# Editing a nanobody against an anti-sigma factor antagonist

The target is an anti-sigma factor antagonist from the Bacteroidota/Chlorobiota group.

Target sequence: MMKHSGIKVFRIHNPRATSTIAPEFRTLLIDEINLHPNETIAIDFSKVDYIDSSFIGSLVAAYKEAMPKNVKIKLFGTQERVESTFESTKLYTLFEIYKNFTQLKSKLEE

Starting nanobody, numbered sequentially along the chain: EVQLVESGGGVVQPGGSLRLSCAASGSISGIYPRAWYRQAPGKQRELVALITPDGRIKSADSVKGRFTISRVNAKDTVYLQMNSLRPEDTALYYCYMLKVFDDDFDEYWGQGTLVTVSS

Modelled complex:
């Protein structure tokens, strides 16, 4: 884990972020939100080439849990297909999305 | 159910100003992302400015320094102050809300208010 003001990096291992992994991902992410209030969680999408509505639902549930605990959820490494999904659903209004972790870090230090 | 109603559009000379407003009504039980989009003739709808529930603002590069989004939560209303208007700002302006609940969300759009900047 990188030491940048409490940033926890969550890596998504499966190239397809779908209903198959969504429940476990939701549980793990919400647990981290509750354990680390007032911190930033960065989600690594660099290995993900597809995302469906079940996984999007997990992200929305995590956003809702994070709000009262002042936890910031940021995304990075999104590939073109996943970026198109975030654009069409307008989820960029909920989440800051970065090209890579270096870009994400530079915005935090500013 | 949520309804968004825009107002404040009109015809203005280049360099002029307009203030758009968007009132939300209906089942609103929280503070949600709000945004303004615009669509010029023959172009795709584009984000103009957004304001998040925690107050973060993002604007398109083409309007930075000229347009300002703001919100008054007690009135469930967002505004777009448009200064130094140019002919290329001519478009139908839509307000937008992303209402978040549990593990889902709904999108709400206004009907659009026309802004014409004519020389």
């Amino acid at each position: 884990m990188m030491k940048h003001s409490g940033i926890k990096v969550f890596r998504i291992h499966n190239p397809r972020a779908t209903s198959t992994i969504a429940p476990e991902f939701r549980t793990l992410l919400i647990d981290e939100i509750n354990l680390h209030p007032n911190e930033t969680i960065a989600i690594d999408f660099s290995k993900v080439d597809y995302i469906d509505s079940s996984f999007i639902g997990s992200l929305v549930a995590a956003y809702k849990e994070a709000m009262p605990k002042n936890v910031k959820i940021k995304l990075f490494g999104t590939q073109e297909r996943v970026e198109s999904t975030f654009e069409s659903t307008k989820l960029y209004t909920l989440f800051e999305i970065y090209k890579n972790f270096t870009q994400l870090k530079s915005k935090l230090e500013e | 159910e949520v309804q968004l109603v825009e107002s404040g559009g009109g015809v203005v000379q280049p360099g002029g100003s307009l203030r758009l407003s968007c009132a939300a009504s209906g089942s609103i039980s929280g503070i949600y992302p709000r945004a303004w989009y615009r669509q010029a003739p023959g172009k795709q709808r584009e984000l103009v400015a957004l304001i998040t529930p925690d107050g973060r603002i993002k604007s398109a590069d083409s309007v930075k320094g000229r347009f300002t989004i703001s919100r008054v939560n007690a009135k469930d209303t967002v505004y777009l102050q448009m200064n130094s208007l140019r002919p290329e700002d001519t478009a139908l302006y839509y307000c937008y809300m992303l209402k978040v609940f549990d593990d889902d969300f709904d999108e709400y759009w206004g009907q659009g208010t026309l802004v014409t900047v004519s020389s």

All structures and binding outcomes here are predictions drawn from modelled interfaces, not measurements.

## Step 1: D54T/E107Y

The binder's Asp54, in CDR2, forms a salt bridge with target Lys72, while Glu107 in CDR3 grazes target Lys90. When it comes to D54T/E107Y, predicted binding gets much worse than for the parent, here the starting design. The variant has no reliable pose, so its contacts are unknown. Removing two acids near target lysines is a plausible cause.

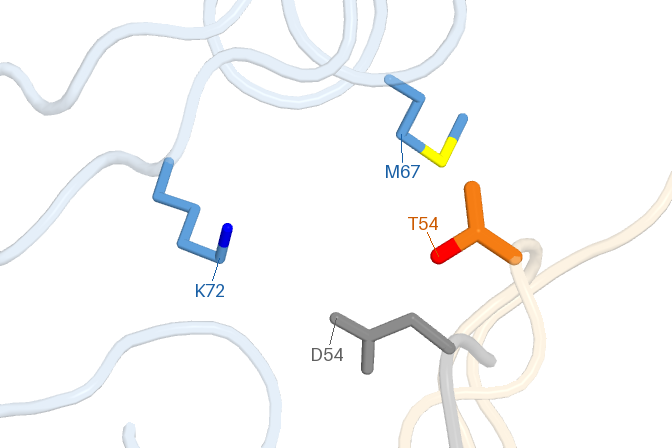
D54T beside target Met67 and Lys72, with the old side chain gray, the new one orange and target residues blue. Each close-up shows one of several predicted models, with close polar atoms joined by dashes; the text follows the consensus of the predictions, so the two can differ.

## Step 2: L98I/F101G

Both positions are in CDR3. Leu98 packs against target Leu94, and Phe101 only brushes target Val60 and Lys64. With L98I/F101G on the binder, predicted binding is far below the parent's, and the placement is uncertain. Isoleucine branches closer to the backbone than leucine and may fit Leu94 poorly, while glycine could loosen the loop.

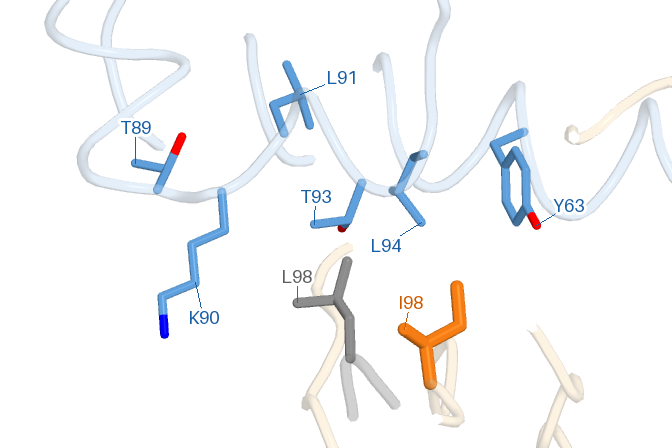
L98I among target Tyr63, Lys90, Leu91, Thr93 and Leu94.

## Step 3: F101G/F105Y

The lightly engaged Phe101 is now changed together with Phe105, a CDR3 residue resting on target Val60 and Leu91. The predicted effect of F101G/F105Y on binding is negative. No dependable pose emerges, so I can't tell whether the missing ring, the added hydroxyl or their combination is responsible.

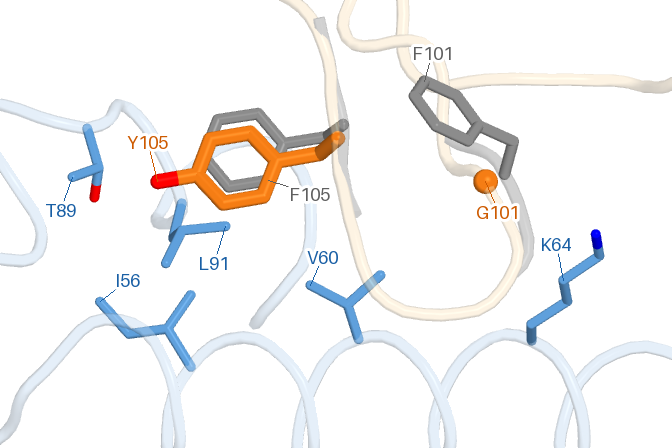
F105Y and F101G near target Ile56, Val60, Lys64, Thr89 and Leu91.

## Step 4: D102R/D103I

In CDR3, Asp102 pairs with target Lys64, and Asp103 pairs with target Arg26 while lying against target Gly57. For D102R/D103I, predicted affinity is sharply down, with no trustworthy pose. Charge is the likely explanation: neither salt bridge can survive, and arginine brings a positive group to a site that faces a lysine.

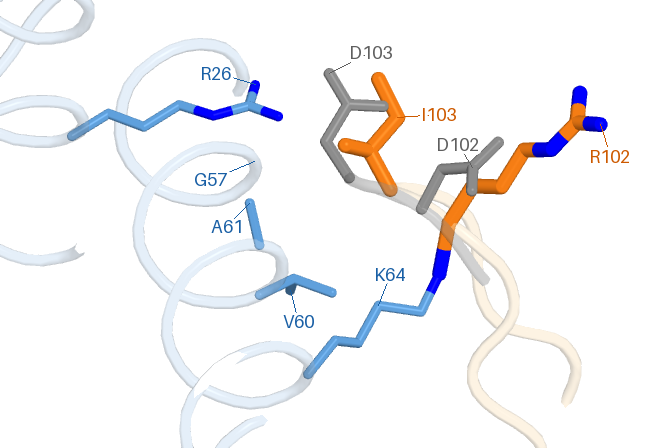
D103I and D102R with target Arg26, Gly57, Val60, Ala61 and Lys64.

## Step 5: L98F/D104N

Leu98, the partner of target Leu94, becomes aromatic, and Asp104, a CDR3 residue skimming target Val60, loses its charge. As for L98F/D104N, predicted binding gets much worse. The complex is too uncertain to read, and the old contacts don't say whether the larger ring or the neutralized loop is at fault.

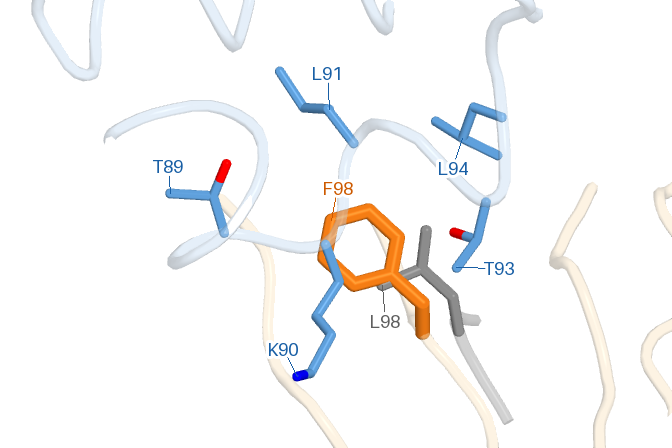
L98F beside target Thr89, Lys90, Leu91, Thr93 and Leu94.

## Step 6: K99R/F101G

Lys99 in CDR3 has no consistent target contact, and Phe101 just reaches target Val60 and Lys64. K99R/F101G on the binder puts predicted binding far below the parent's, again without a settled pose. Direct contacts explain little here, though a change in loop shape is possible.

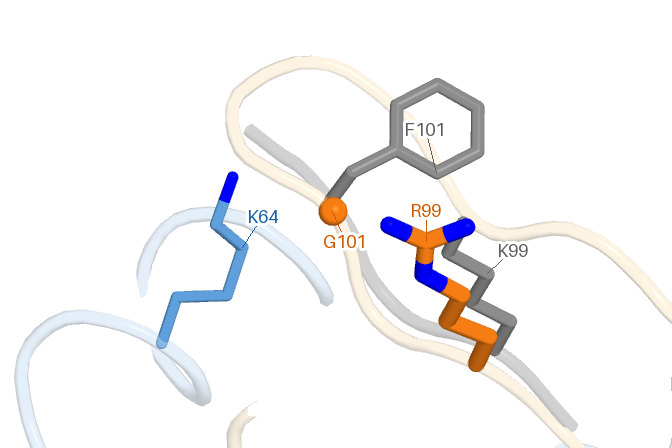
F101G and K99R near target Lys64.

## Step 7: R56V/L98I

Arg56 in CDR2 both lies against target Glu96 and forms a salt bridge with it, while Leu98 contacts target Leu94. The predicted effect of R56V/L98I on binding is strongly negative, and the model finds no convincing placement. Valine has neither the length nor the charge to replace arginine, but L98I may also contribute.

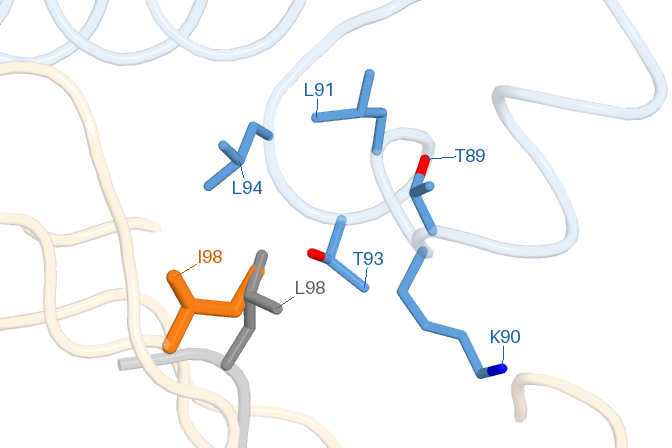
L98I next to target Thr89, Lys90, Leu91, Thr93 and Leu94.

## Step 8: P53S/F101G

Pro53 in CDR2 sits against target Met67, and Phe101 has only its glancing contacts with target Val60 and Lys64. For P53S/F101G, predicted affinity is sharply down. With no reliable pose, the cause stays open. Serine is a polar neighbor for methionine, and both edits give their loops more freedom.

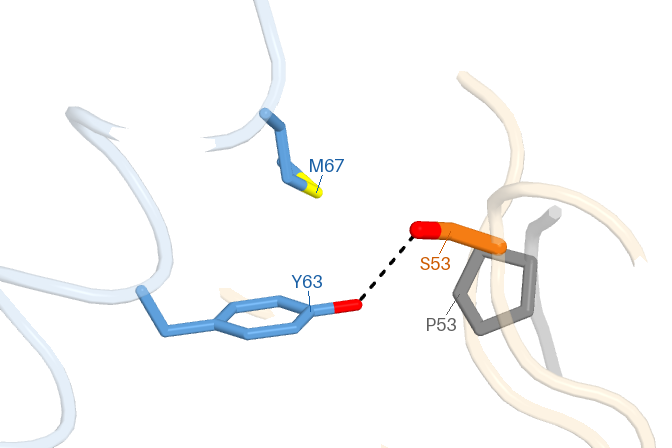
P53S with target Tyr63 and Met67.

## Step 9: D54W/D103M

Asp54 bridges to target Lys72, and Asp103 bridges to target Arg26 and touches target Gly57. When it comes to D54W/D103M, predicted binding gets much worse and the pose is unresolved. Two charge pairs give way to larger hydrophobic side chains, which probably suit these basic partners poorly.

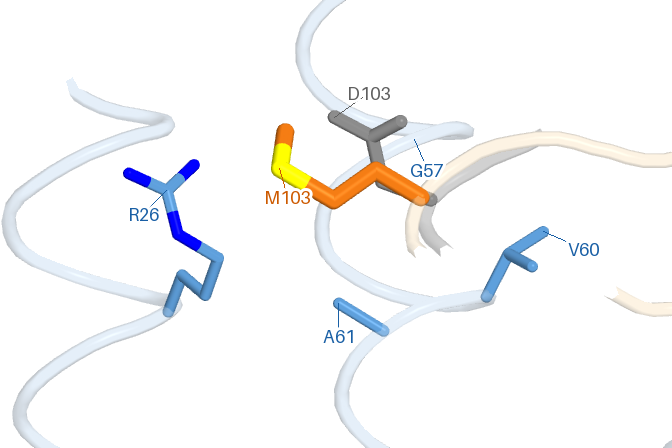
D103M near target Arg26, Gly57, Val60 and Ala61.

## Step 10: D54N/L98F

Asp54, the partner of target Lys72, becomes a similarly sized amide, and Leu98, on target Leu94, gains a ring. With D54N/L98F on the binder, predicted binding is far below the parent's, with no credible pose. Threonine, tryptophan and asparagine at 54 have all accompanied large losses. That suggests the charge matters, although each came with a second edit.

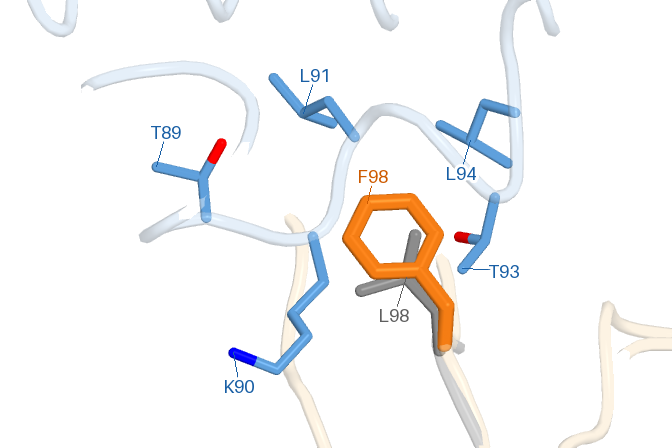
L98F, with the variant overlaid on the parent's pose, beside target Lys90, Leu91 and Leu94.

## Step 11: I57L/F105Y

Ile57 in CDR2 makes no lasting target contact, while Phe105 packs against target Val60 and Leu91. The predicted effect of I57L/F105Y on binding is positive, and this variant becomes the parent.

Leu57 also stays off the target, and Tyr105 keeps the packing on Leu91 but not on Val60. These contacts don't explain the gain. F105Y was also part of the loss in step 3, so its companion edit evidently matters.

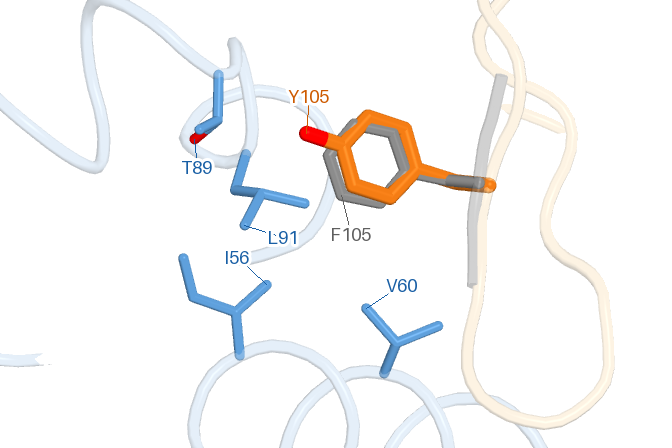
F105Y among target Ile56, Val60, Thr89 and Leu91.

## Step 12: Y32N/P53G

Tyr32 in CDR1 has no steady contact with the target. In the current parent, Pro53 only grazes target Tyr63, Met67 and Thr93. For Y32N/P53G, predicted affinity is sharply up, and both edits carry into the new parent.

Asn32 remains out of contact, and Gly53 just brushes Tyr63 and Met67. The new interactions come from the binder's unedited Ile31, which now packs against both of those target residues and makes a backbone hydrogen bond to Tyr63. The smaller side chains may let CDR1 settle against this helix, though neither edit can take the credit alone.

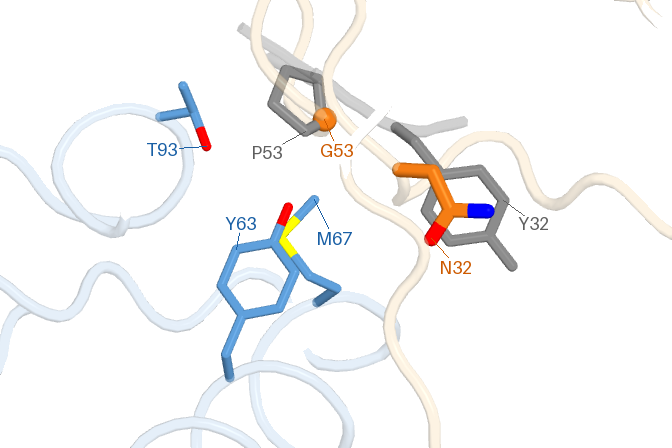
P53G and Y32N near target Tyr63, Met67 and Thr93.

## Step 13: R56H/D104L

Arg56 still lies along target Glu96 in a salt bridge, and Asp104 skims target Val60. As for R56H/D104L, predicted binding gets worse, so the parent stays.

His56 offers Glu96 only a hydrogen bond, and Leu104 still just grazes Val60. The binder's Asp54 loses target Lys72 and ends up near the like-charged Glu96. In CDR3, Val100 loses its packing on target Lys64, and Tyr105 trades target Leu91 for Val60 and a hydrogen bond to the backbone of target Thr89. My inference is that arginine supports a small charge network that the shorter, mostly neutral histidine cannot maintain.

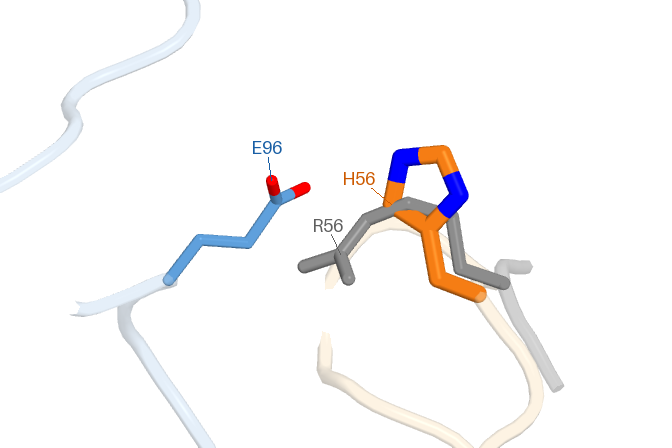
R56H beside target Glu96.

## Step 14: L98F/F101G

Leu98 now packs against target Lys90 and Leu94, while Phe101 remains at the fringe of target Val60 and Lys64. L98F/F101G on the binder lifts predicted binding above the parent's, and the pair is carried forward.

Phe98 keeps both contacts and adds target Leu91, while Gly101 stays marginal. The binder's Val100 lets go of Leu94, and its Tyr105 lets go of Leu91, so the ring seems to take over this hydrophobic patch. Both edits appeared in losing variants of the starting design, which suggests their value depends on each other or on the edits adopted since.

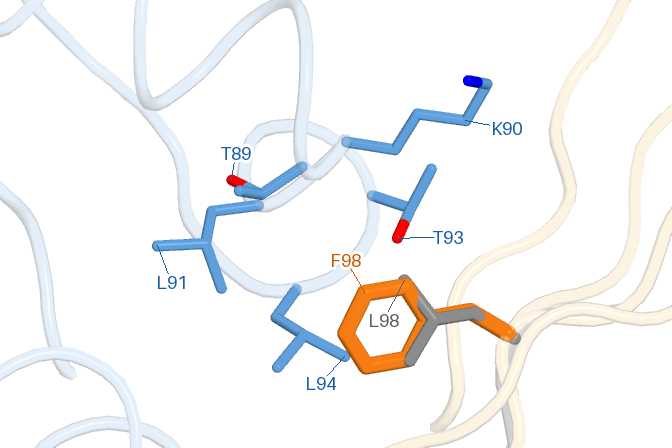
L98F against target Thr89, Lys90, Leu91, Thr93 and Leu94.

## Step 15: G53E/R56H

Gly53 lies just within reach of target Tyr63 and Met67, and Arg56 holds its salt bridge and packing with target Glu96. The predicted effect of G53E/R56H on binding is strongly negative, and the parent is kept. The pose is unreliable, but glutamate could crowd the patch used by the binder's Ile31, and histidine probably gives up the salt bridge again.

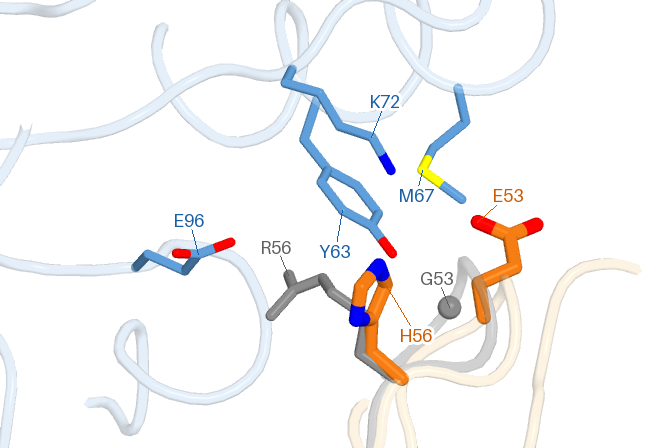
R56H and G53E, with the variant overlaid on the parent's pose, near target Tyr63, Met67, Lys72 and Glu96.

## Step 16: D102E/D103I

Asp102 pairs with target Lys64, while Asp103 by now only brushes target Gly57 and Ala61. For D102E/D103I, predicted affinity is sharply down, with no dependable pose, and neither edit is kept. Glutamate preserves the charge, so its extra length may matter. Alternatively, the loop may need Asp103, since every variant with a hydrophobic residue there has fared badly.

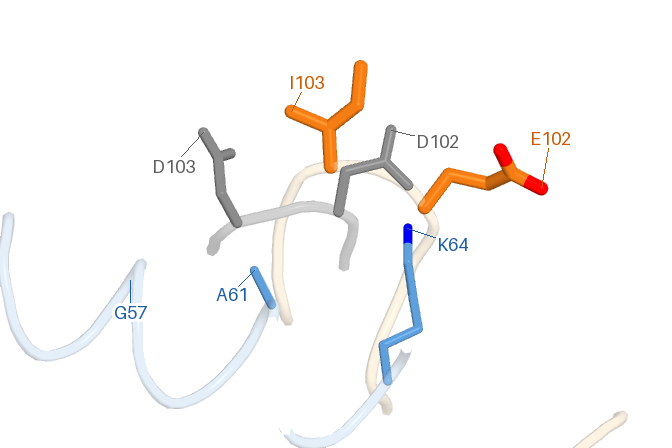
D102E and D103I with target Gly57, Ala61 and Lys64.

## Step 17: G53P/Y105F

These edits restore two starting residues. Gly53 grazes target Tyr63 and Met67, and Tyr105 lightly touches target Ile56, Val60 and Thr89. When it comes to G53P/Y105F, predicted binding gets much worse, the placement is uncertain and the parent stands. Proline may obstruct the CDR1 arrangement seen since step 12, but the lost tyrosine hydroxyl could matter too.

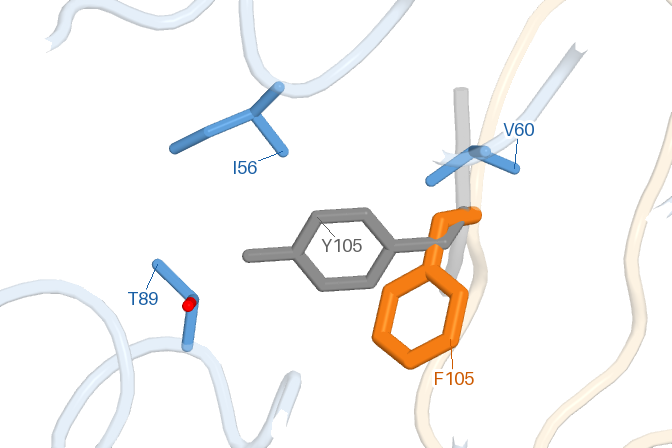
Y105F, with the variant overlaid on the parent's pose, near target Ile56, Val60 and Thr89.

## The resulting design

The best design is the one from step 14, carrying Y32N/P53G/I57L/L98F/F101G/F105Y. Its modelled interface is confident, and its predicted binding is far better than that of the starting nanobody.

Final sequence: EVQLVESGGGVVQPGGSLRLSCAASGSISGINPRAWYRQAPGKQRELVALITGDGRLKSADSVKGRFTISRVNAKDTVYLQMNSLRPEDTALYYCYMFKVGDDDYDEYWGQGTLVTVSS

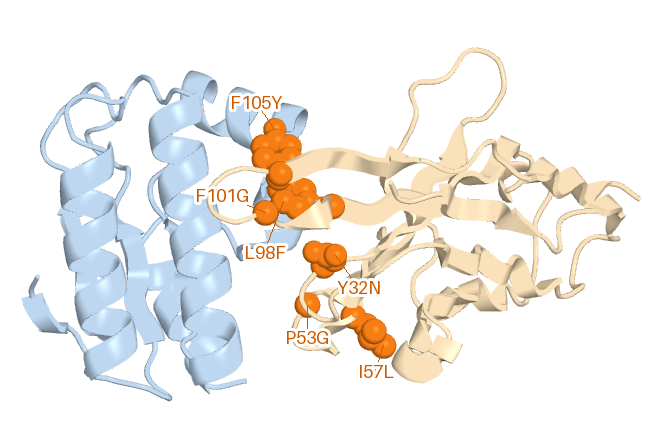
The final complex, with the target pale blue, the binder pale orange and side chains that differ from the start as orange spheres.

## What this target wants from a binder

The predictions favor nonpolar cover over two mostly helical patches. On target Tyr63, Lys64 and Met67, that comes from the binder's Ile31, with its added backbone hydrogen bond, helped by Val100. On target Lys90, Leu91, Thr93 and Leu94, it comes from an aromatic Phe98, supported by Pro33 and Leu50. The binder's Tyr37, Tyr96 and Trp109 also pack against Lys90, and Tyr37 hydrogen bonds to target Tyr92.

Around those patches, the models favor matched charges: binder Asp54 for target Lys72, Arg56 for Glu96, Asp102 for Lys64 and Glu107 for Lys90. They also favor glycine at binder position 53, in the company of Asn32, apparently to leave room for CDR1.

The changes to avoid, on these predictions, are neutralizing or reversing those charges, making position 103 hydrophobic, putting isoleucine at 98 and refilling position 53. Every edit was tried in a pair, so these preferences are inferences, and L98F, F101G and F105Y are favored only in the combinations where they appeared in a gain.